Tuning a minibinder against a bacterial MIP18 family-like protein

The binder covers a mostly helical face of its target, a bacterial MIP18 family-like domain-containing protein. One target helix presents a row of acidic side chains and a tyrosine. Beside it lie a small nonpolar patch and the end of another helix, where backbone carbonyls are open to hydrogen bonding. The binder, a helical minibinder of 87 residues, meets this surface mainly with its second helix.

Target sequence: MSETLEMKPASEEELREALYDVVDPELGIDVVNLGLIYGIHIDDSNVATIDMTLTSAACPLTDVIEDQAKSATDGLVSELRINWVWMPPWGPDKITDDGREQLRALGFNV

Starting binder sequence: SRMMAIARLLLIAMRFKMRGDKRAYYAIRALARKLKEREGGLYEAFADVFRDARRRGMSREDAELMLDAAREVLSRRDFERFRRLAQ

The two are predicted to dock like this:
């Protein structure tokens, strides 16, 4: 009943954990394991800004990823914002070991 | 074992999810990930998560599960500190 009385900001760890539930819809791999998260910032008003990139600058999927991120963080933050960034350019070297394992299970040579 | 501690934490996390508390859900999942990835700072992580979960209405049963998880992975000294905090 008193959940609305907890006024401390969400932590970066809580937000990163929620982002594991946000997937690149073409690959089916979460944005954390794909190495797409370049930064997580939370201000004093509990507004979160995620610096995020994509595997290709021409990707048409930003709205889908934003919708997933807003859904996953609903109830954690007062507002979620995505700051799309292109520097440094994303490359496959940013994929985590767990991400590579998932991609190999899907038949990719990584 | 560390795997048993992770399983206990994920059970608690799911109970918070089922009652709509996403804050506690992701906080406890993040703690379980620290165990999976063998990160340091476990006492402080358990203490922070336990205090918040208690404020959010964690049951006595789930508090005992979190104590059991902590016993599996904290040093003897850190576990005794945690147990005293959890009283």
């Amino acid at each position: 009943m008193s959940e609305t009385l907890e006024m401390k900001p969400a932590s970066e760890e809580e937000l990163r954990e929620a982002l594991y539930d946000v997937v690149d819809p073409e690959l089916g791999i979460d944005v954390v394991n794909l190495g797409l998260i370049y930064g997580i910032h939370i201000d004093d008003s509990n507004v979160a800004t995620i610096d995020m990139t994509l595997t290709s600058a021409a990707c048409p999927l930003t709205d889908v990823i934003e919708d997933q991120a807003k859904s996953a963080t609903d109830g954690l933050v007062s507002e979620l914002r995505i700051n799309w960034v292109w520097m440094p350019p994303w490359g496959p070297d940013k994929i985590t070991d767990d991400g590579r394992e998932q991609l190999r299970a899907l038949g990719f040579n990584v | 074992s560390r795997m048993m501690a992770i399983a206990r934490l994920l059970l608690i996390a799911m109970r918070f999810k089922m009652r709509g508390d996403k804050r506690a859900y992701y906080a406890i999942r993040a703690l379980a990930r620290k165990l999976k990835e063998r990160e340091g700072g476990l006492y402080e992580a358990f203490a922070d998560v336990f205090r918040d979960a208690r404020r959010r209405g964690m049951s006595r049963e789930d508090a005992e599960l979190m104590l059991d998880a902590a016993r599996e992975v904290l040093s003897r000294r850190d576990f005794e500190r945690f147990r005293r905090l959890a009283q």

However plausible they look, all structures and binding effects here are computed predictions, not measurements. Each trial mutates the incumbent, the best design so far, and is judged against it.

1. R29M replaces an arginine on the binder's second helix that forms salt bridges with target Glu17 and Asp21. The predicted affinity of the R29M variant, set against the incumbent, comes out far behind. No reliable bound structure emerges. Methionine keeps much of arginine's length but has no charge, so the lost pairing with the acidic row is the likely cause.

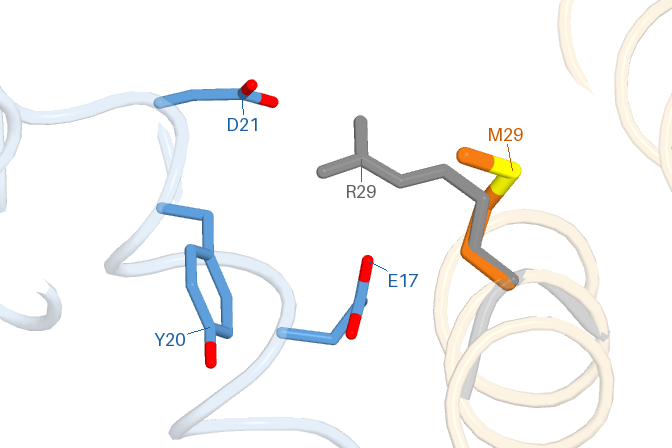
R29M laid onto the incumbent's pose, with the old side chain in gray, the new one in orange and target Glu17, Tyr20 and Asp21 in blue. The close-ups each come from a single predicted structure, whose polar contacts are dashed; some don't hold up in repeat predictions, and the text doesn't count them.

2. R23P alters binder Arg23, which pairs with target Glu14 and hydrogen-bonds to the backbone of target Lys8 and Pro9. With the binder modified through R23P, its predicted affinity falls steeply. The variant cannot be placed on the target with confidence. Proline can supply neither the charge nor the hydrogen bonds, and it may also distort the local backbone.

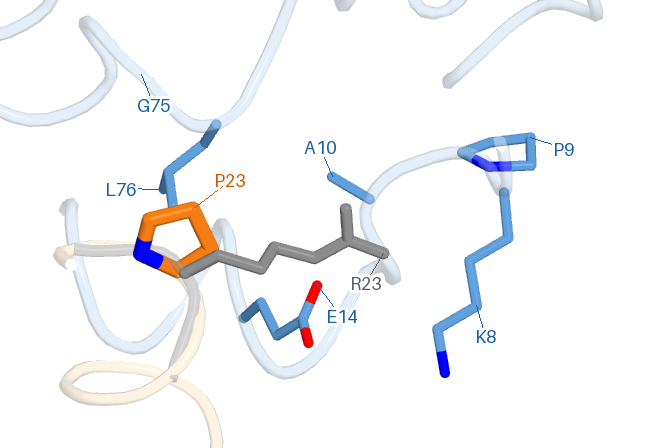
R23P on the incumbent's pose, near target Lys8, Pro9 and Glu14.

3. R23T puts a small polar residue in place of that arginine, the link to target Glu14 and the nearby loop. Against the target, the R23T variant is predicted to perform far worse than the incumbent. Its binding mode is uncertain. Threonine is short and neutral, which suggests that losing arginine's reach and charge is costly even without proline's backbone constraints.

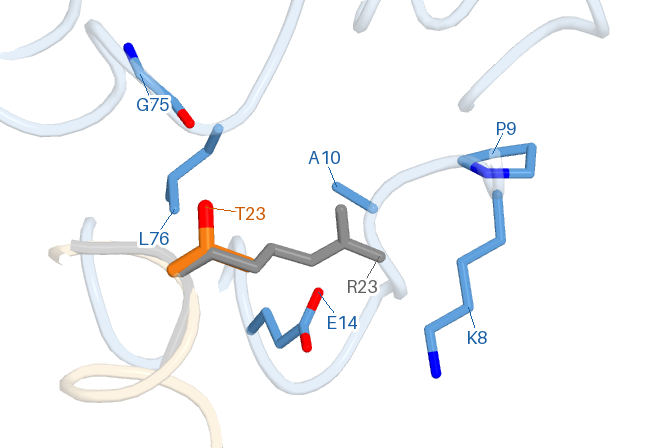
R23T on the incumbent's pose, near target Lys8, Pro9 and Glu14.

4. R33I and K34Q change neighbors on the binder's second helix: Arg33 pairs with target Glu17 and rests against target Tyr20, while Lys34 pairs with target Glu13. Introduced into the incumbent, they produce a large loss in predicted binding. No dependable complex results. Removing positive charge opposite an acidic surface is probably responsible, though this trial cannot divide the blame.

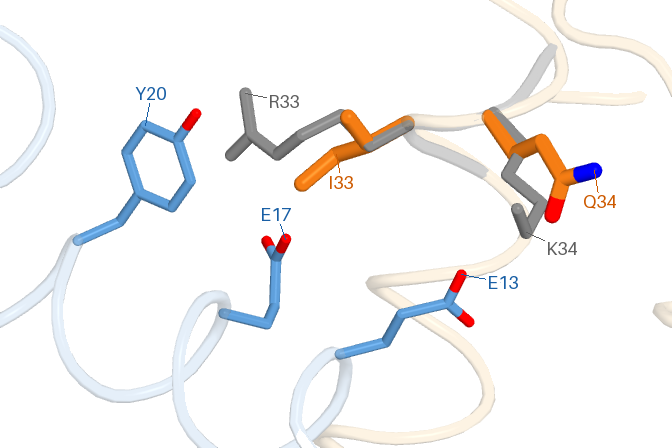
R33I and K34Q on the incumbent's pose, with target Glu13, Glu17 and Tyr20.

5. K22G removes the side chain of binder Lys22, which hydrogen-bonds to the backbone of target Ser71, Ala72 and Asp74. If you make K22G in this binder, predicted binding goes down. Glycine only grazes target Leu76. The lysine's amine probably caps the carbonyls at the end of the target helix, which glycine cannot do.

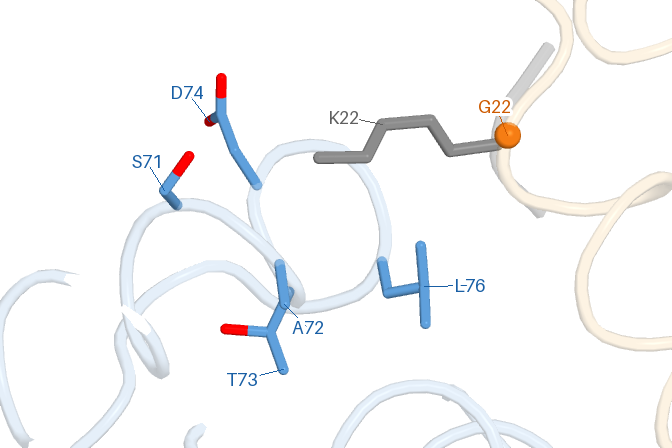
K22G beside target Ser71, Ala72, Asp74 and Leu76.

6. Y26H changes binder Tyr26, which lies against target Glu17, Ala18 and Leu76 and hydrogen-bonds to target Asp21. The computed affinity of the Y26H variant comes out far behind the incumbent's. There is no trustworthy structure to inspect, but the smaller, more polar histidine plausibly makes a poor cover for the nonpolar patch.

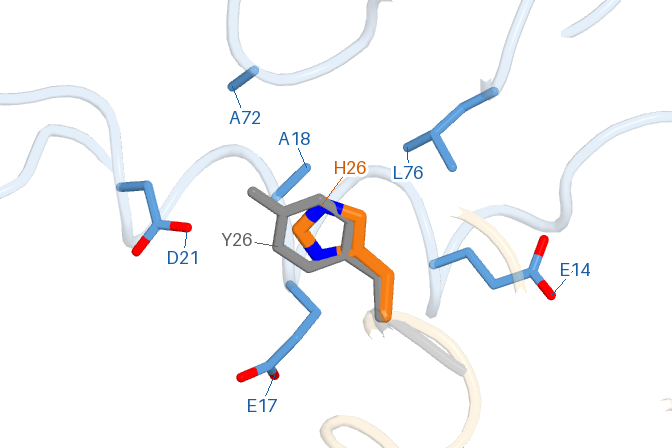
Y26H on the incumbent's pose, with target Glu17, Ala18, Asp21 and Leu76.

7. R33I now comes alone, replacing the binder arginine that touches target Glu17 and Tyr20. Modified through R33I, the binder sees its predicted affinity fall sharply. Its position on the target is unresolved. This mutation is therefore enough to cause a loss like that of trial 4, while the effect of K34Q remains unknown.

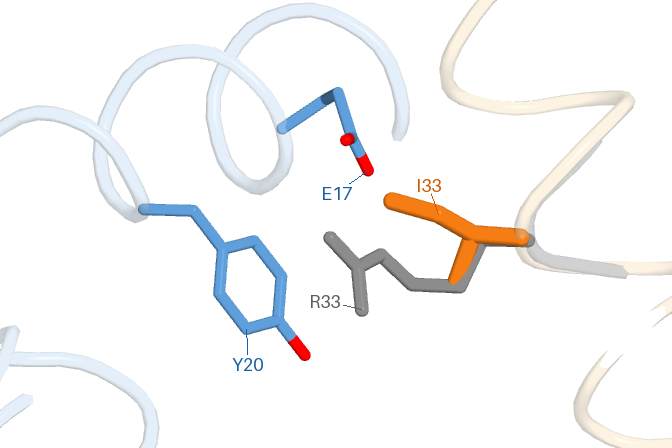
R33I on the incumbent's pose, with target Glu17 and Tyr20.

8. Y26M swaps the binder's tyrosine over target Ala18 and Leu76 for a flexible nonpolar chain. Against the target, the Y26M variant is expected to perform worse than the incumbent. Its contacts cannot be assigned reliably. The loss is milder than with histidine, hinting that nonpolar character helps here but that shape matters too.

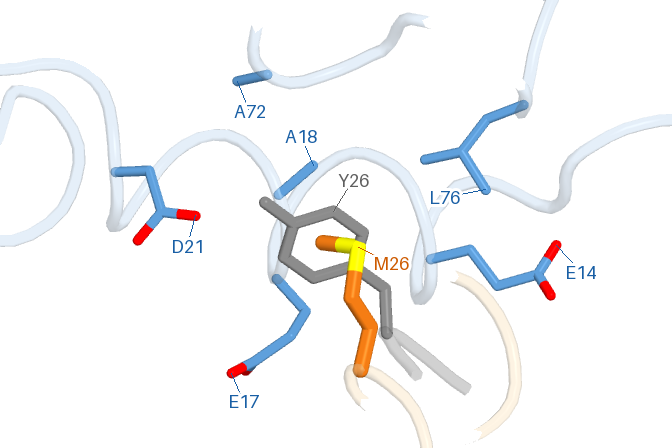
Y26M among target Glu17, Ala18, Asp21 and Leu76.

9. D52Q neutralizes Asp52 on the binder's third helix, a salt-bridge partner of target Lys8. Introduced into the incumbent, D52Q produces essentially no net change in predicted binding. The glutamine hydrogen-bonds to target Glu14 instead, so one polar contact may offset the other. The starting design remains the incumbent.

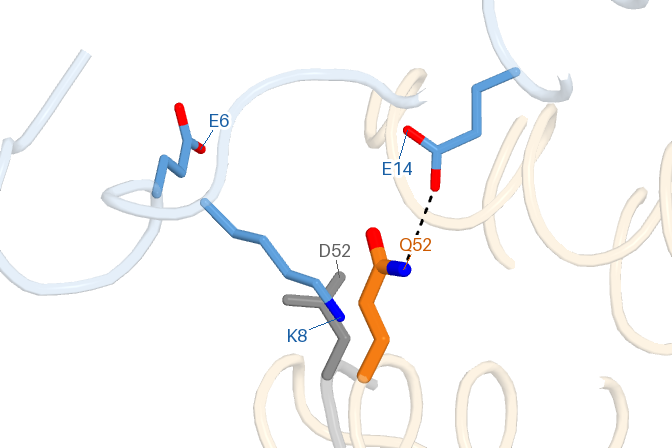
D52Q with target Glu6, Lys8 and Glu14.

10. R33Q places a neutral polar side chain where binder Arg33 meets target Glu17 and Tyr20. If you make R33Q, modelled binding goes down a long way. No convincing bound arrangement appears. Glutamine can donate hydrogen bonds, but that seems no substitute for arginine's charge and length.

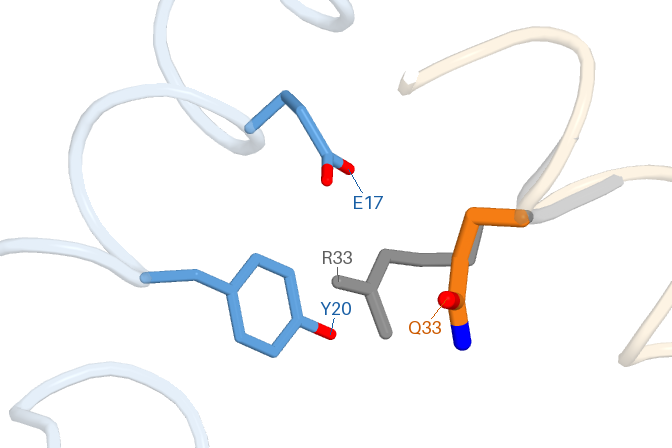
R33Q on the incumbent's pose, with target Glu17 and Tyr20.

11. A30M and E37R both lie on the binder's second helix, where Ala30 touches target Glu13 and Glu37 just brushes target Tyr20. The predicted affinity of the double variant, set against the incumbent, comes out ahead. Met30 lies across target Glu13 and Glu17, and Arg37 hydrogen-bonds to target Tyr20. Nearby, binder Tyr26 moves its hydrogen bond from target Asp21 to the backbone of target Ala72, which binder Lys22 releases. Extra packing and a better charge match may each contribute, but neither is tested alone. Both mutations are carried forward.

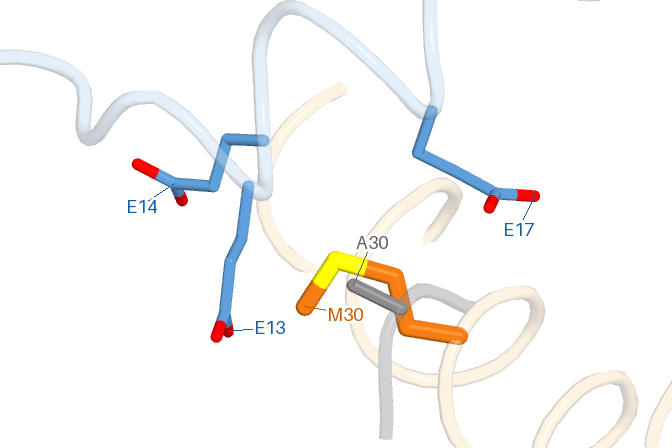
A30M with target Glu13, Glu14 and Glu17.

12. K22E reverses the charge of the binder lysine bonded to the backbone of target Ser71 and Asp74, while M30K replaces the methionine over target Glu13 and Glu17. With the binder modified through this pair, its predicted affinity falls heavily. The complex is too uncertain to read. Glutamate cannot donate hydrogen bonds to carbonyls, making K22E a reasonable suspect, but M30K may share responsibility.

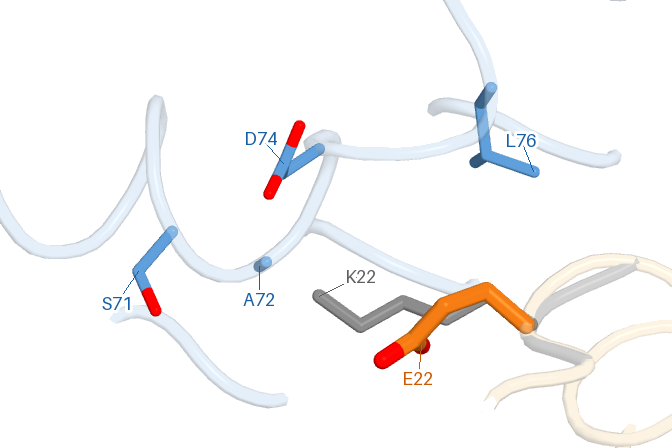
K22E on the incumbent's pose, near target Ser71, Ala72 and Asp74.

13. R23Q replaces binder Arg23, which now pairs with target Glu14 and touches target Lys8 and Leu76. Against the target, the R23Q variant is predicted to perform much worse than the incumbent. It finds no well-defined placement. Proline, threonine and glutamine all lack a long, positively charged side chain, which is probably what this site needs.

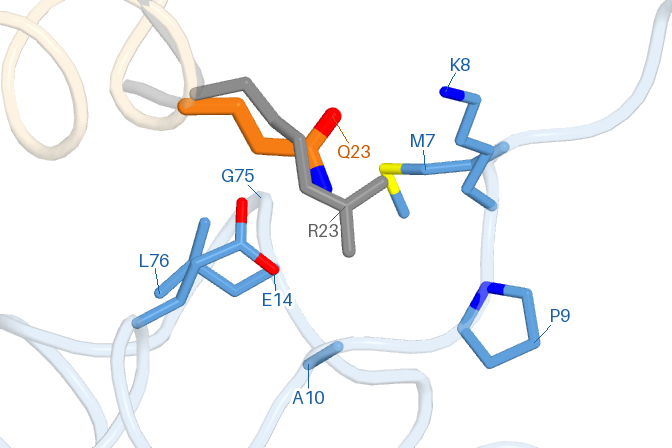
R23Q on the incumbent's pose, near target Lys8, Glu14 and Leu76.

14. R33L puts leucine in place of the binder arginine spanning target Glu17 and Tyr20. Introduced into the incumbent, R33L produces a large loss in computed binding. The bound geometry is again unclear. Leucine could in principle lean on the tyrosine, but it cannot form the salt bridge, a likely shortcoming shared with isoleucine and glutamine.

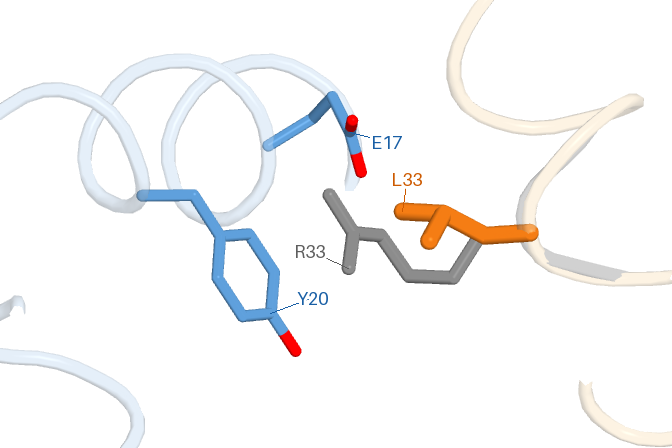
R33L on the incumbent's pose, with target Glu17 and Tyr20.

15. Y26I replaces the binder tyrosine that covers target Glu17, Ala18 and Leu76 and bonds to the backbone of target Ala72. If you make Y26I in this binder, predicted binding goes up. Isoleucine loses the hydrogen bond but keeps the packing and extends it to target Glu14. Binder Lys22 regains its bond to target Ala72 and settles against target Gly75 and Leu76. A compact, branched hydrophobe may fit better than polar histidine or flexible methionine, although those were tried on an earlier design. Y26I is carried forward.

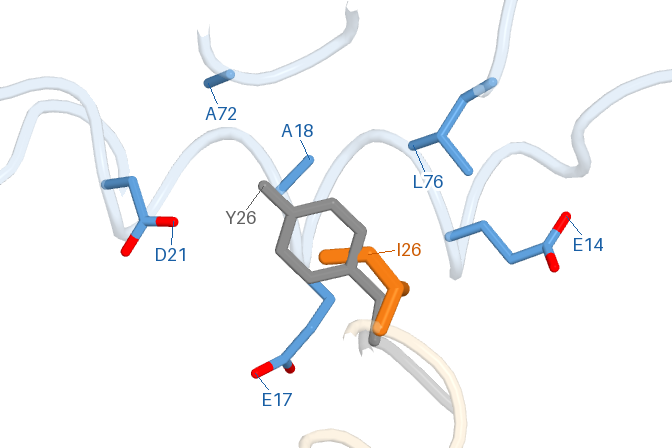
Y26I among target Glu14, Glu17, Ala18 and Leu76.

16. R76E reverses the charge of Arg76 on the binder's fifth helix, which has no lasting contact with the target. The expected affinity of the R76E variant comes out about even with the incumbent's. The glutamate also stays clear of the target, probably explaining the indifference, and the mutation is not kept.

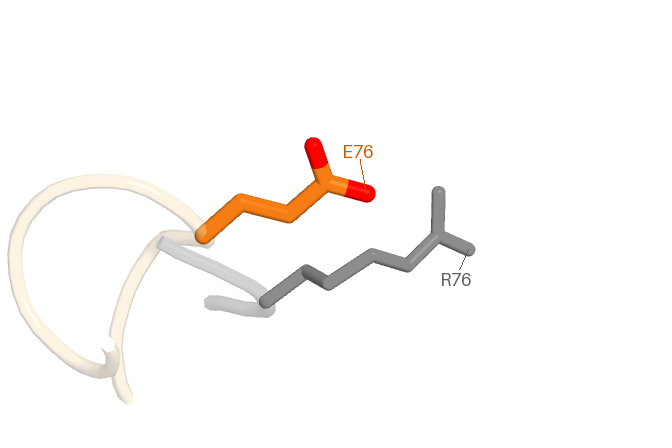
R76E, with no target residue close enough to draw.

17. K22Y and R33Y replace the binder lysine at the target's Ser71 to Leu76 segment and the binder arginine at target Glu17 and Tyr20. Modified through both, the binder sees its predicted affinity fall a long way. No credible complex emerges. Each tyrosine removes a positive charge from an established contact, a likely cost, though their separate effects cannot be read here.

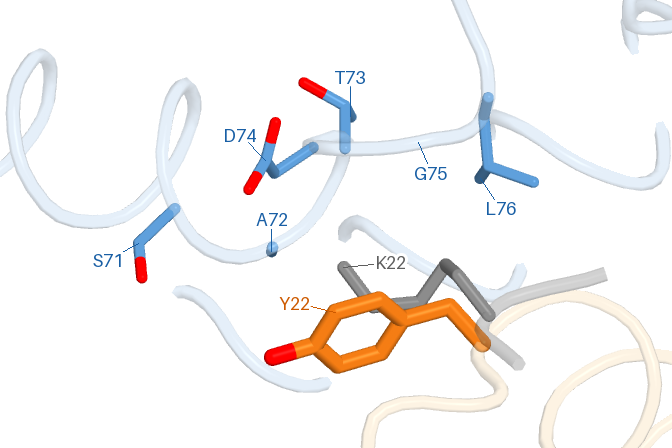
K22Y beside target Ser71, Ala72, Asp74 and Gly75.

18. L10E puts an acid in place of Leu10 on the binder's first helix, a residue with no persistent target contact. Against the target, the L10E variant is predicted to perform better than the incumbent. The glutamate makes no regular contact either, so the interface does not explain the gain. An effect on the binder's own fold is possible but unproven. L10E is carried forward.

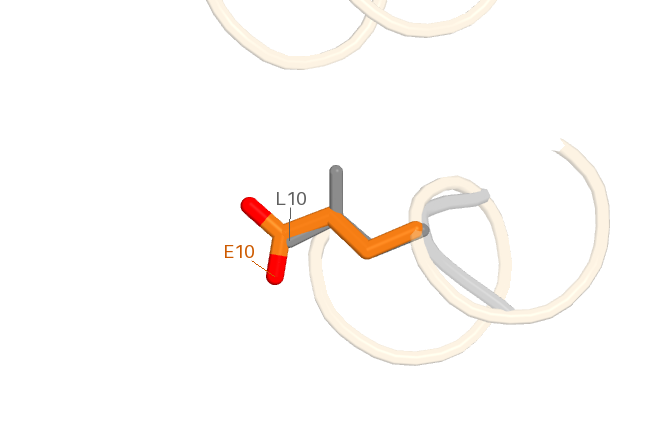
L10E, with no target residue close enough to draw.

19. K22Y alone replaces the binder lysine that bonds to the backbone of target Ser71, Ala72 and Asp74 and rests on target Gly75 and Leu76. Introduced into the incumbent, K22Y produces a large loss in predicted binding. Tyrosine retains only the packing against target Gly75. As with glycine, the backbone hydrogen bonds vanish, suggesting that bulk cannot replace the amine.

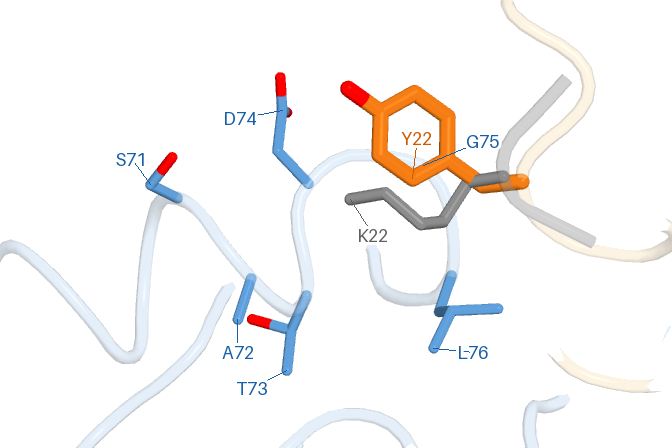
K22Y with target Ser71, Ala72, Asp74, Gly75 and Leu76.

The best design is the one from trial 18, carrying L10E, Y26I, A30M and E37R. It is predicted to bind far better than the starting design, and its interface is modelled with confidence.

Final binder sequence: SRMMAIARLELIAMRFKMRGDKRAYIAIRMLARKLKRREGGLYEAFADVFRDARRRGMSREDAELMLDAAREVLSRRDFERFRRLAQ

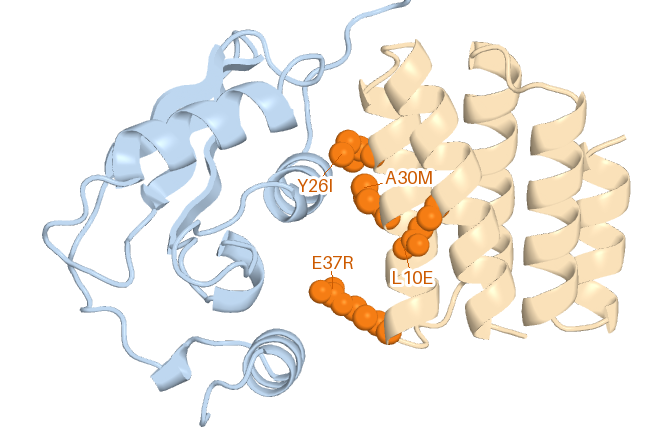
The final complex, with the target in pale blue, the binder in pale orange and side chains that differ from the start as orange spheres.

Against this target, the predictions favor a binder helix with a nonpolar center flanked by long, positively charged side chains. Binder Arg23 pairs with target Glu14, binder Arg29 with target Glu17 and Asp21, and binder Arg33 with target Glu17 while leaning on target Tyr20. Binder Lys22 supplies an amine to the backbone of target Ser71, Ala72 and Asp74, and binder Tyr25, never varied, hydrogen-bonds to target Asp21.

At the center, binder position 26 does best with compact, branched isoleucine over target Ala18 and Leu76. Binder Met30, lying along the target's glutamates, and binder Arg37, reaching target Tyr20, are favored as a pair. Binder Glu10 is also favored, for reasons the contacts leave open, while binder positions 52 and 76 tolerate the changes tried.

The predictions argue against replacing binder Lys22, Arg23, Arg29 or Arg33 with uncharged residues, and against histidine or methionine at binder position 26. They favor keeping those charged anchors and refining the packing between them.